Shaping a nanobody against chymotrypsin inhibitor-2

An arginine stands out on one strand of chymotrypsin inhibitor-2, a small protease inhibitor from the grass subfamily Pooideae. Long and positively charged, it comes just before a hydrophobic run of two isoleucines, a valine, a leucine and a proline. This inhibitor is our target, and the binder is a nanobody. All structures and outcomes here are model predictions, and none has been checked by experiment.

Target sequence: MSSVKKKPEGGNTDAAHHHSQKTEWPELVGKSVEEARKVILQDKPEARIIVLPLGTIVTMEYRIDRVRLFVDRLNTIAQVPRVG

Starting nanobody: QVQLVESGGGLVQPGGSLRLSCAASGFTFSNSQMNWYRQVPGQGLEWVTSIDDDGKIYYADSVKGRFTVSRDNPKSTVSLQMNSLKPEDTGVYYCMAAVFGGAVTFHWGQGTQVTVSS

Modelled complex:
């Protein structure tokens, strides 16, 4: 996503900042929710994070801003967190 | 000890409304994601809605526009206003707390029955 912004000192040559490329966090499997939230929000500041017990039945719709965290009985991330 | 107590379930006709409440104790309520789940006959446990510790709200598509979740941190309660109820909303509704504080712990209420039937 790019946006056109007013910039009083220059033109529209500023680099666009976006995080649209990262959609998975395999490195977070086995980590705590608090650590996972920090990493995800650093990579994707607009992320809407939902914490769920592993095995929860969820809706199939895709949401580009949502990241579900499935947590096991040991309170650790049990599945690769993914945008959706 | 952590305790979650749901109330407000009952029998209602299609198109009707119910308001569920969940009273929490035994943890720092403001440091939690509060959730509603339902056990629908013939299906597994289904996520319905969440409201996180920052007050951000998430809904399953099947209830969006009909259900409204809210929390009252001073009273340690989370509520679910259910409008335009349909027979497929029938089930046992559970309040669940995901409590933050290093490790996440999950705590469940005993559930309250919602029956939508004519």
């Amino acid at each position: 996503m790019s946006s056109v912004k007013k910039k009083p000192e220059g033109g529209n040559t500023d680099a666009a900042h976006h995080h649209s490329q990262k959609t998975e966090w395999p490195e977070l499997v086995g980590k705590s929710v608090e650590e996972a939230r920090k990493v995800i929000l650093q990579d994707k500041p607009e992320a809407r994070i939902i914490v769920l017990p592993l095995g929860t039945i969820v809706t199939m719709e895709y949401r580009i801003d949502r990241v579900r965290l499935f947590v096991d009985r040991l309170n650790t991330i049990a599945q690769v967190p993914r945008v959706g | 000890q952590v305790q979650l107590v749901e109330s407000g379930g009952g029998l209602v006709q299609p198109g009707g409304s119910l308001r569920l409440s969940c009273a929490a104790s035994g943890f720092t309520f403001s440091n939690s994601q509060m959730n509603w789940y339902r056990q629908v006959p013939g299906q597994g446990l289904e996520w319905v809605t969440s409201i996180d510790d920052d007050g951000k709200i998430y809904y399953a598509d099947s209830v969006k526009g009909r259900f409204t979740v809210s929390r009252d941190n001073p009273k340690s309660t989370v509520s679910l206003q259910m409008n335009s109820l349909k027979p497929e909303d029938t089930g046992v509704y559970y309040c669940m707390a995901a409590v933050f504080g290093g490790a996440v712990t999950f705590h469940w209420g005993q559930g309250t029955q919602v029956t939508v039937s004519s």

Numbering runs sequentially along each chain, not by an antibody scheme, which makes that arginine the target's R48. Every swap is in the binder, and each design is built on the running best and compared with it. The starting nanobody holds that place at first, although the model cannot dock it with confidence.

The first design pairs G101->N with F106->I in CDR3, and predicted affinity is lower. One swap restricts a flexible glycine and the other removes an aromatic ring. With no reliable pose before or after, contacts cannot explain the drop.

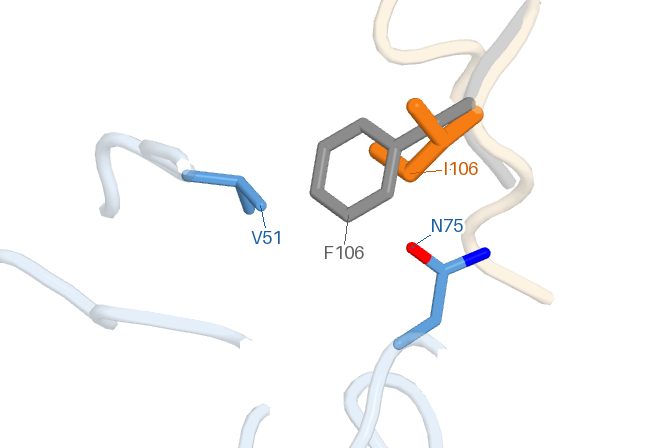
F106->I near target V51 and N75, with the old binder laid onto the new pose; old side chains are gray, new ones orange and target residues blue. In every panel, a dashed line is a polar contact in that particular model; the description keeps to bonds found in a majority of the models.

V104->N, also in CDR3, gives lower predicted affinity. A polar amide replaces a small hydrophobic group, but the placement remains too uncertain to say what either touches. We keep the starting sequence.

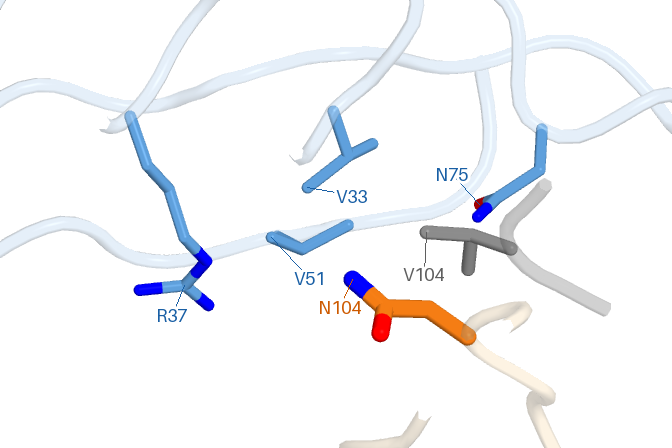
V104->N with target V33, R37, V51 and N75.

With Y59->I in CDR2, predicted affinity is much higher, and this becomes the running best. The model now settles on a pose, with CDR2 against the target's R48 strand. The new isoleucine only grazes target E61, so its own contacts do not account for the gain. Perhaps it helps the neighbouring binder residues sit against the target.

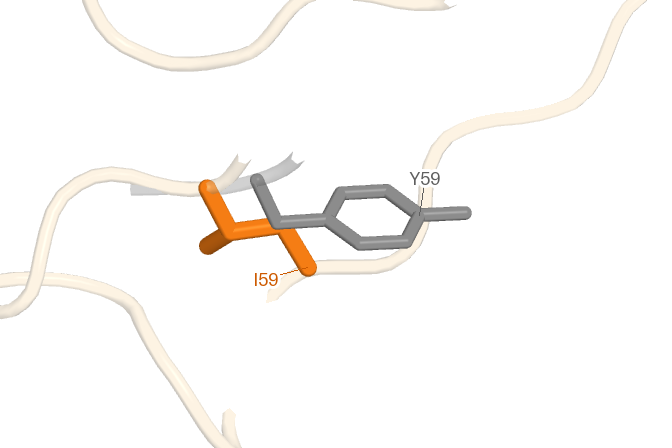
Y59->I, with no target residue close enough to be drawn.

Next come K56->G and Y58->I in CDR2, and predicted affinity is far lower. In the running best, binder K56 lies against target R48, while binder Y58 covers target R48, I49 and I50 and hydrogen-bonds to the backbone of I49. The variant has no dependable pose. Both swaps take material away from the same strand, and we cannot divide the blame.

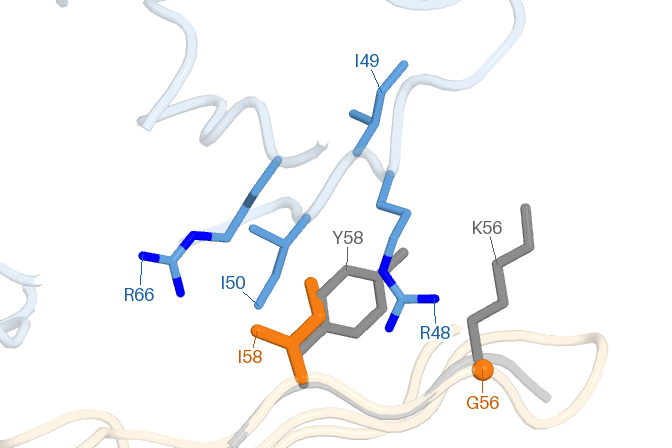
K56->G and Y58->I laid onto the earlier pose, with target R48, I49, I50 and R66.

Combining Q33->V in CDR1 with V104->Y in CDR3 makes predicted affinity much lower. Binder Q33 had rested on target V51 and hydrogen-bonded to its backbone, which a valine side chain cannot do. Binder V104 had nestled against target V33, on a helix, with a backbone hydrogen bond to target N75, and tyrosine may be too large there. Either swap could explain why the pose becomes uncertain.

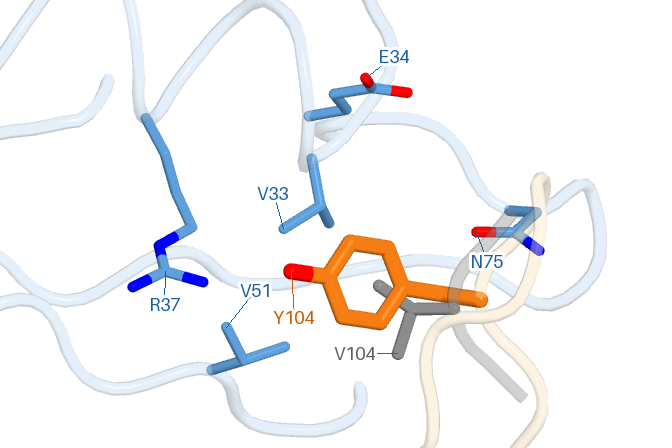
V104->Y laid onto the earlier pose, with target V33, E34, R37, V51 and N75.

Y58->E on its own yields higher predicted affinity and is carried forward. The glutamate gives up the tyrosine's contacts with target I49 but still lies along R48 and I50, and it adds packing on R66 and salt bridges to target R63 and R66. An acid plausibly suits this cluster of arginines. Elsewhere, binder Q33 reaches target I50 and binder F100 reaches target R37, while binder S50 eases off I50 and binder I57 loses a backbone hydrogen bond to R48.

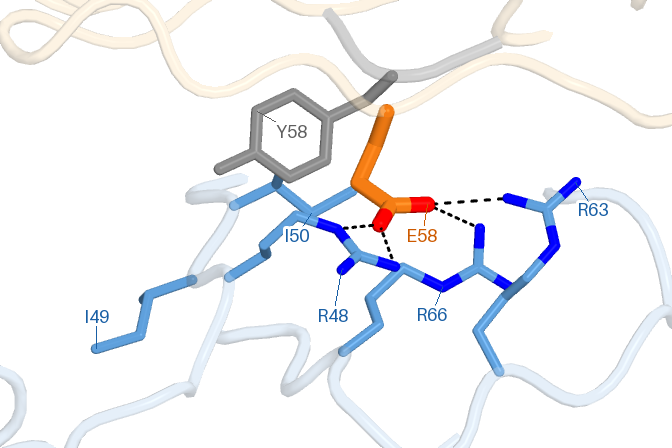
Y58->E with target R48, I49, I50, R63 and R66.

The following design makes D52->G and E58->L in CDR2. Predicted affinity is higher, so both stay. Leucine cannot keep the salt bridges, yet it touches the same target R48, I50 and R66, since arginine offers a hydrocarbon stem as well as a charge. Binder position 52 has no lasting contact as either residue. Binder K56 gains a hydrogen bond to the backbone of target P45 and binder I57 regains its bond to R48, while binder W47, A60 and D61 lose contacts with the target loop spanning residues 57 to 61. Neither swap can be credited alone, but the salt bridges at 58 are evidently dispensable in this combination.

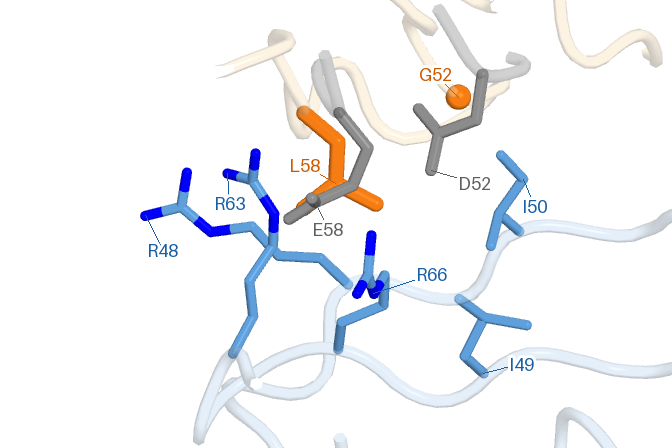
D52->G and E58->L with target R48, I49, I50, R63 and R66.

Predicted affinity is far lower for F106->H in CDR3. The phenylalanine sits on a hydrophobic patch made of target V51, L52, P53 and V71. Histidine is also a flat ring, but smaller and more polar, and with it the model finds no convincing pose. Ring shape alone seems insufficient for this patch.

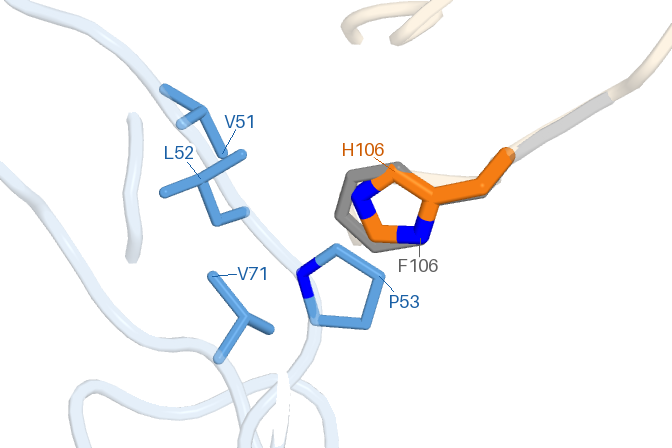
F106->H laid onto the earlier pose, with target V51, L52, P53 and V71.

K56->D together with L58->Y leaves predicted affinity much lower. The aspartate forms a salt bridge with target R48, but the lysine's hydrogen bonds to the backbone of target P45 and A47 are gone. The tyrosine touches target R48 and I50 without reaching R66. The pose moves, breaking the salt bridge from binder D53 to target R37 and the backbone bonds from binder I57 and I59 to target R48 and R63. An attractive new charge pair can come at the cost of a wider network.

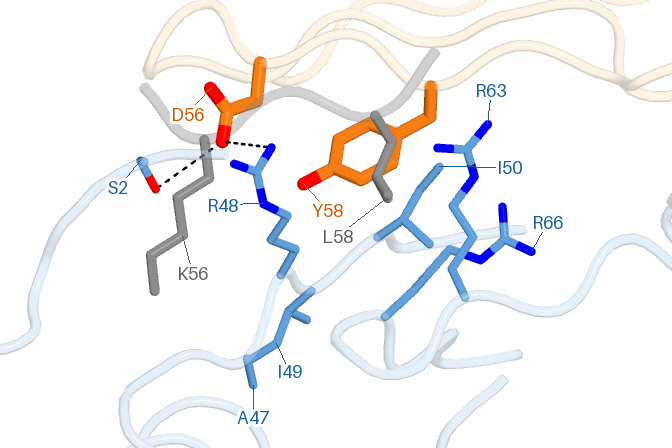
K56->D and L58->Y with target residues including A47, R48, I50, R63 and R66.

Under Q33->F, predicted affinity is much lower and the docking becomes unreliable. The CDR1 glutamine had touched target I50 and V51 and hydrogen-bonded to the V51 backbone. Phenylalanine might seem a match for those hydrophobic side chains, but like the valine tried earlier it has no polar group. A likely reason is that the strand's exposed backbone needs a partner too.

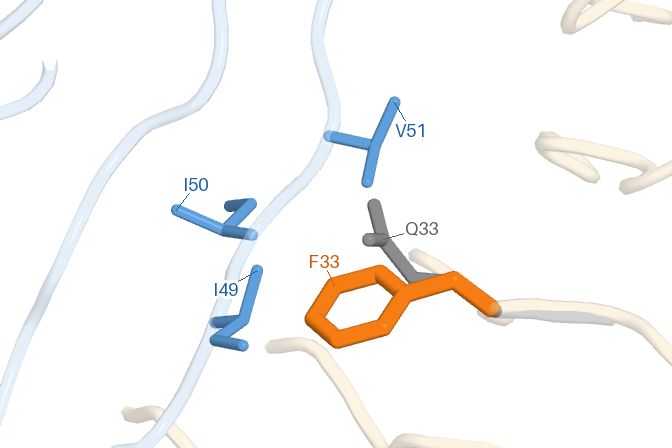
Q33->F laid onto the earlier pose, with target I49, I50 and V51.

For A98->I in CDR3, predicted affinity is far lower. The alanine only brushes target V51, which might suggest a gap to fill. With isoleucine there is no trustworthy pose, so the space may be too tight for a branched side chain.

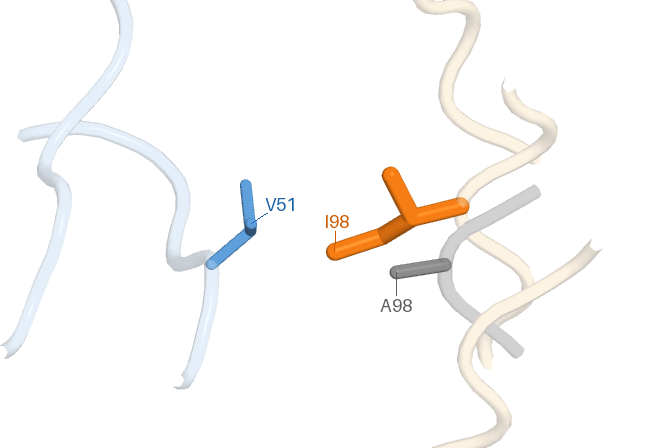
A98->I beside target V51.

S50->R in CDR2 results in much lower predicted affinity. The serine makes only light contact with target I50, and the arginine variant cannot be placed with confidence. We can infer that a long, positive side chain is a poor neighbour for a hydrophobic strand bordered by the target's own arginines.

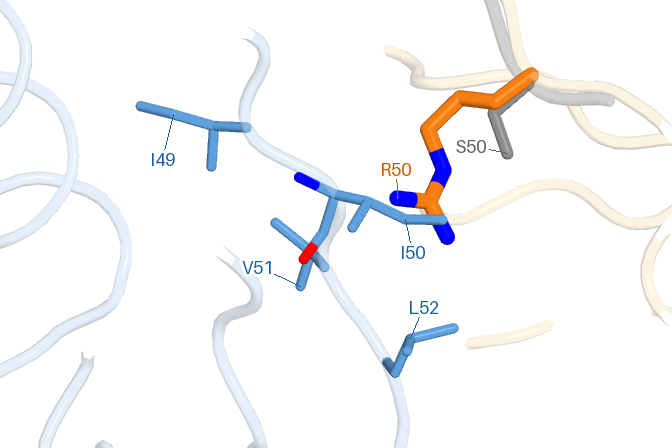
S50->R laid onto the earlier pose, with target I49, I50, V51 and L52.

With V104->E, predicted affinity is far lower and the pose is again in doubt. The backbone bond to target N75 needs no particular side chain, so the trouble probably lies in putting a charge where valine meets target V33. Asparagine also fared worse at this position, consistent with a preference for a nonpolar group.

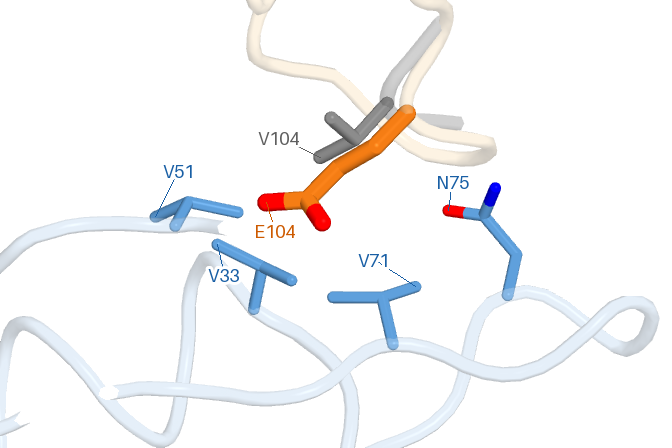
V104->E laid onto the earlier pose, with target V33, V51, V71 and N75.

D53->Q in CDR2 leads to much lower predicted affinity. The aspartate forms a salt bridge with R37 on the target's helix, whereas the neutral glutamine finds no steady partner. Binder F100 also loses its contact with R37, which suggests that the salt bridge holds the arginine where the ring can lean on it.

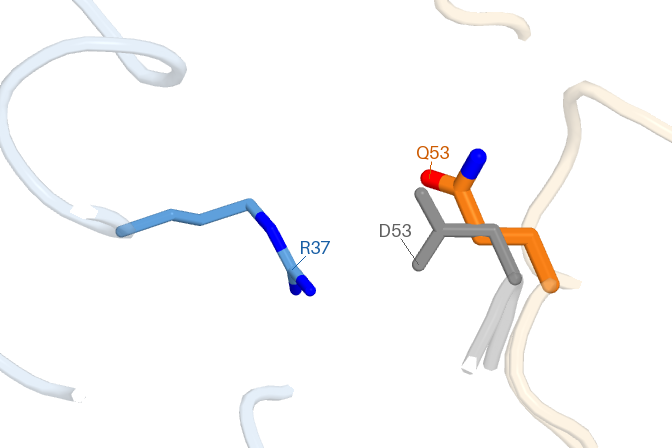
D53->Q beside target R37.

After A103->T in CDR3, predicted affinity is essentially unchanged. Both residues rest against target N75, and threonine's extra hydroxyl and methyl groups find no new partner. The running best keeps its alanine.

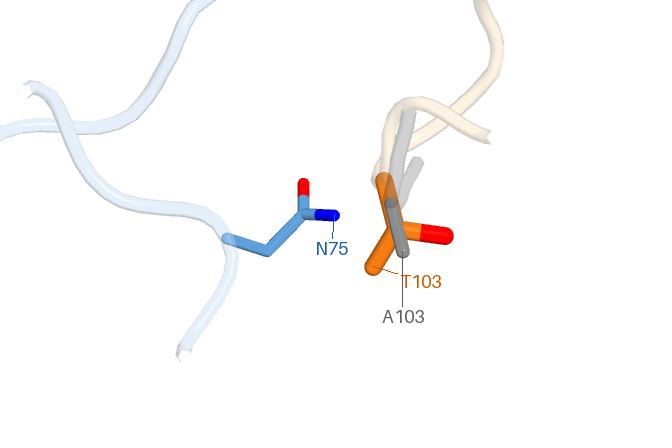
A103->T beside target N75.

When S50->W is made along with A103->T, predicted affinity is higher, and both enter the running best. Where serine only grazed target I50, tryptophan spreads across R48, I49 and I50, while the threonine stays against target N75. Binder Q33 trades its packing on I50 for a second hydrogen bond, to the backbone of target I49. Because A103->T alone made no clear difference, the gain most likely belongs to the tryptophan, whose broad ring suits both isoleucines and an arginine stem.

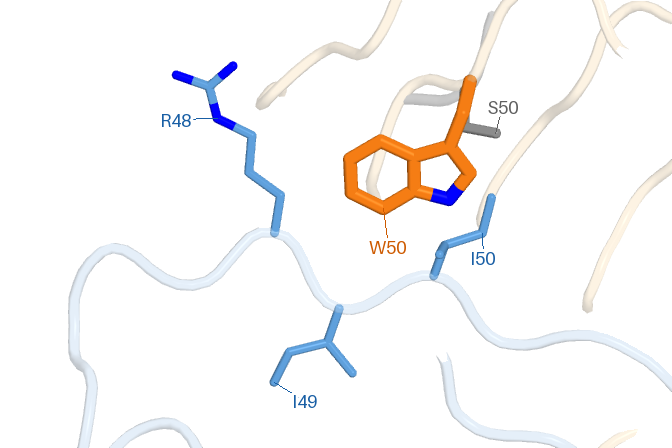
S50->W with target R48, I49 and I50.

A98->L makes predicted affinity much lower. Leucine does press on target V51 more than alanine did, but the binder shifts. Binder Q33 loses its packing on V51 and both hydrogen bonds to the strand, and binder framework residue Y37 moves onto target V51, L52 and P53. Taken with the isoleucine result, this suggests that bulk at position 98 pushes the binder out of its preferred seat.

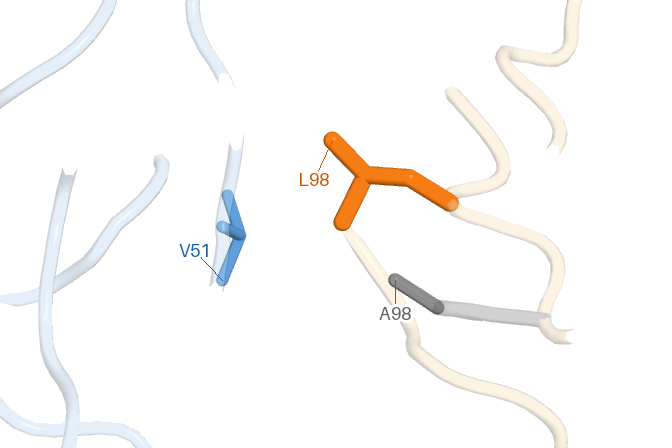
A98->L beside target V51.

Predicted affinity is far lower with F106->L. Leucine keeps target V51 and touches N75 but no longer covers L52, P53 or V71. As the pose slides, binder Y37 and L45 pick up contacts around target residues 53 to 57, while binder Q33 lets go of target V51 and binder W50 of target I49. Since histidine also did poorly, the patch appears to need a side chain that is both broad and hydrophobic.

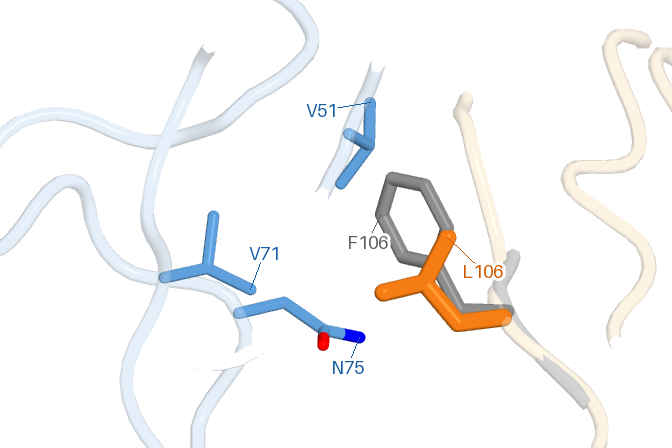
F106->L with target V51, V71 and N75, the old binder laid onto the new pose.

Pairing W50->L with F106->I gives much lower predicted affinity, and no well-defined pose remains. The binder's two rings had covered target R48 to I50 and the patch of V51, L52, P53 and V71. Smaller aliphatic groups presumably cover less, though this design cannot separate the two effects.

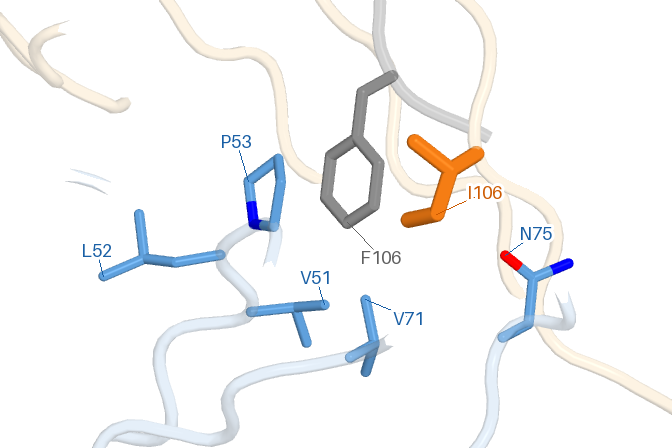
F106->I with target V51, L52, P53, V71 and N75.

The best design overall is therefore the one that added S50->W and A103->T, and it also carries D52->G, Y58->L and Y59->I. Its predicted affinity is much higher than that of the start, and its interface is modelled with confidence.

Final nanobody: QVQLVESGGGLVQPGGSLRLSCAASGFTFSNSQMNWYRQVPGQGLEWVTWIGDDGKILIADSVKGRFTVSRDNPKSTVSLQMNSLKPEDTGVYYCMAAVFGGTVTFHWGQGTQVTVSS

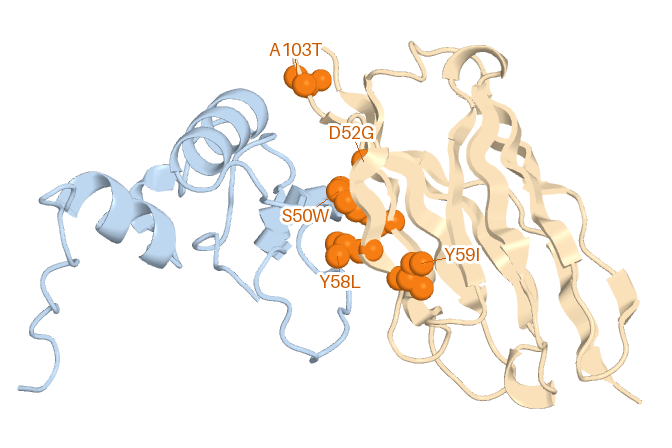
The whole final complex, with the target pale blue, the binder pale orange and side chains that differ from the start as orange spheres.

What the predictions favor is a binder that covers the target's strand from R48 to P53 and satisfies its backbone. That means aromatic rings at binder positions 50 and 106, with tryptophan over target R48 to I50 and phenylalanine over V51, L52, P53 and V71. Between them, binder Q33 supplies hydrogen bonds to the backbone of target I49 and V51, and a small alanine at 98 appears to leave it room.

Around the target's arginines, the predictions favor an acid at binder position 53 for R37, with binder F100 packed alongside. Binder K56 bonds to the backbone of target P45 and A47, binder I57 and I59 make backbone bonds to target R48 and R63, and binder D61 pairs with R63. Isoleucine is strongly preferred to tyrosine at 59. At 58, glutamate does better than tyrosine, and leucine, accompanied by glycine at 52, does better still. Near target V33 and N75, binder position 104 suits a compact nonpolar valine, while 103 accepts alanine or threonine.

The models argue against bulk at binder position 98, arginine at 50, polar or charged groups at 104, a smaller side chain at 106, and the loss of either the amide at 33 or the charge at 53. A new contact deserves caution whenever it displaces the ones that already hold the binder in place.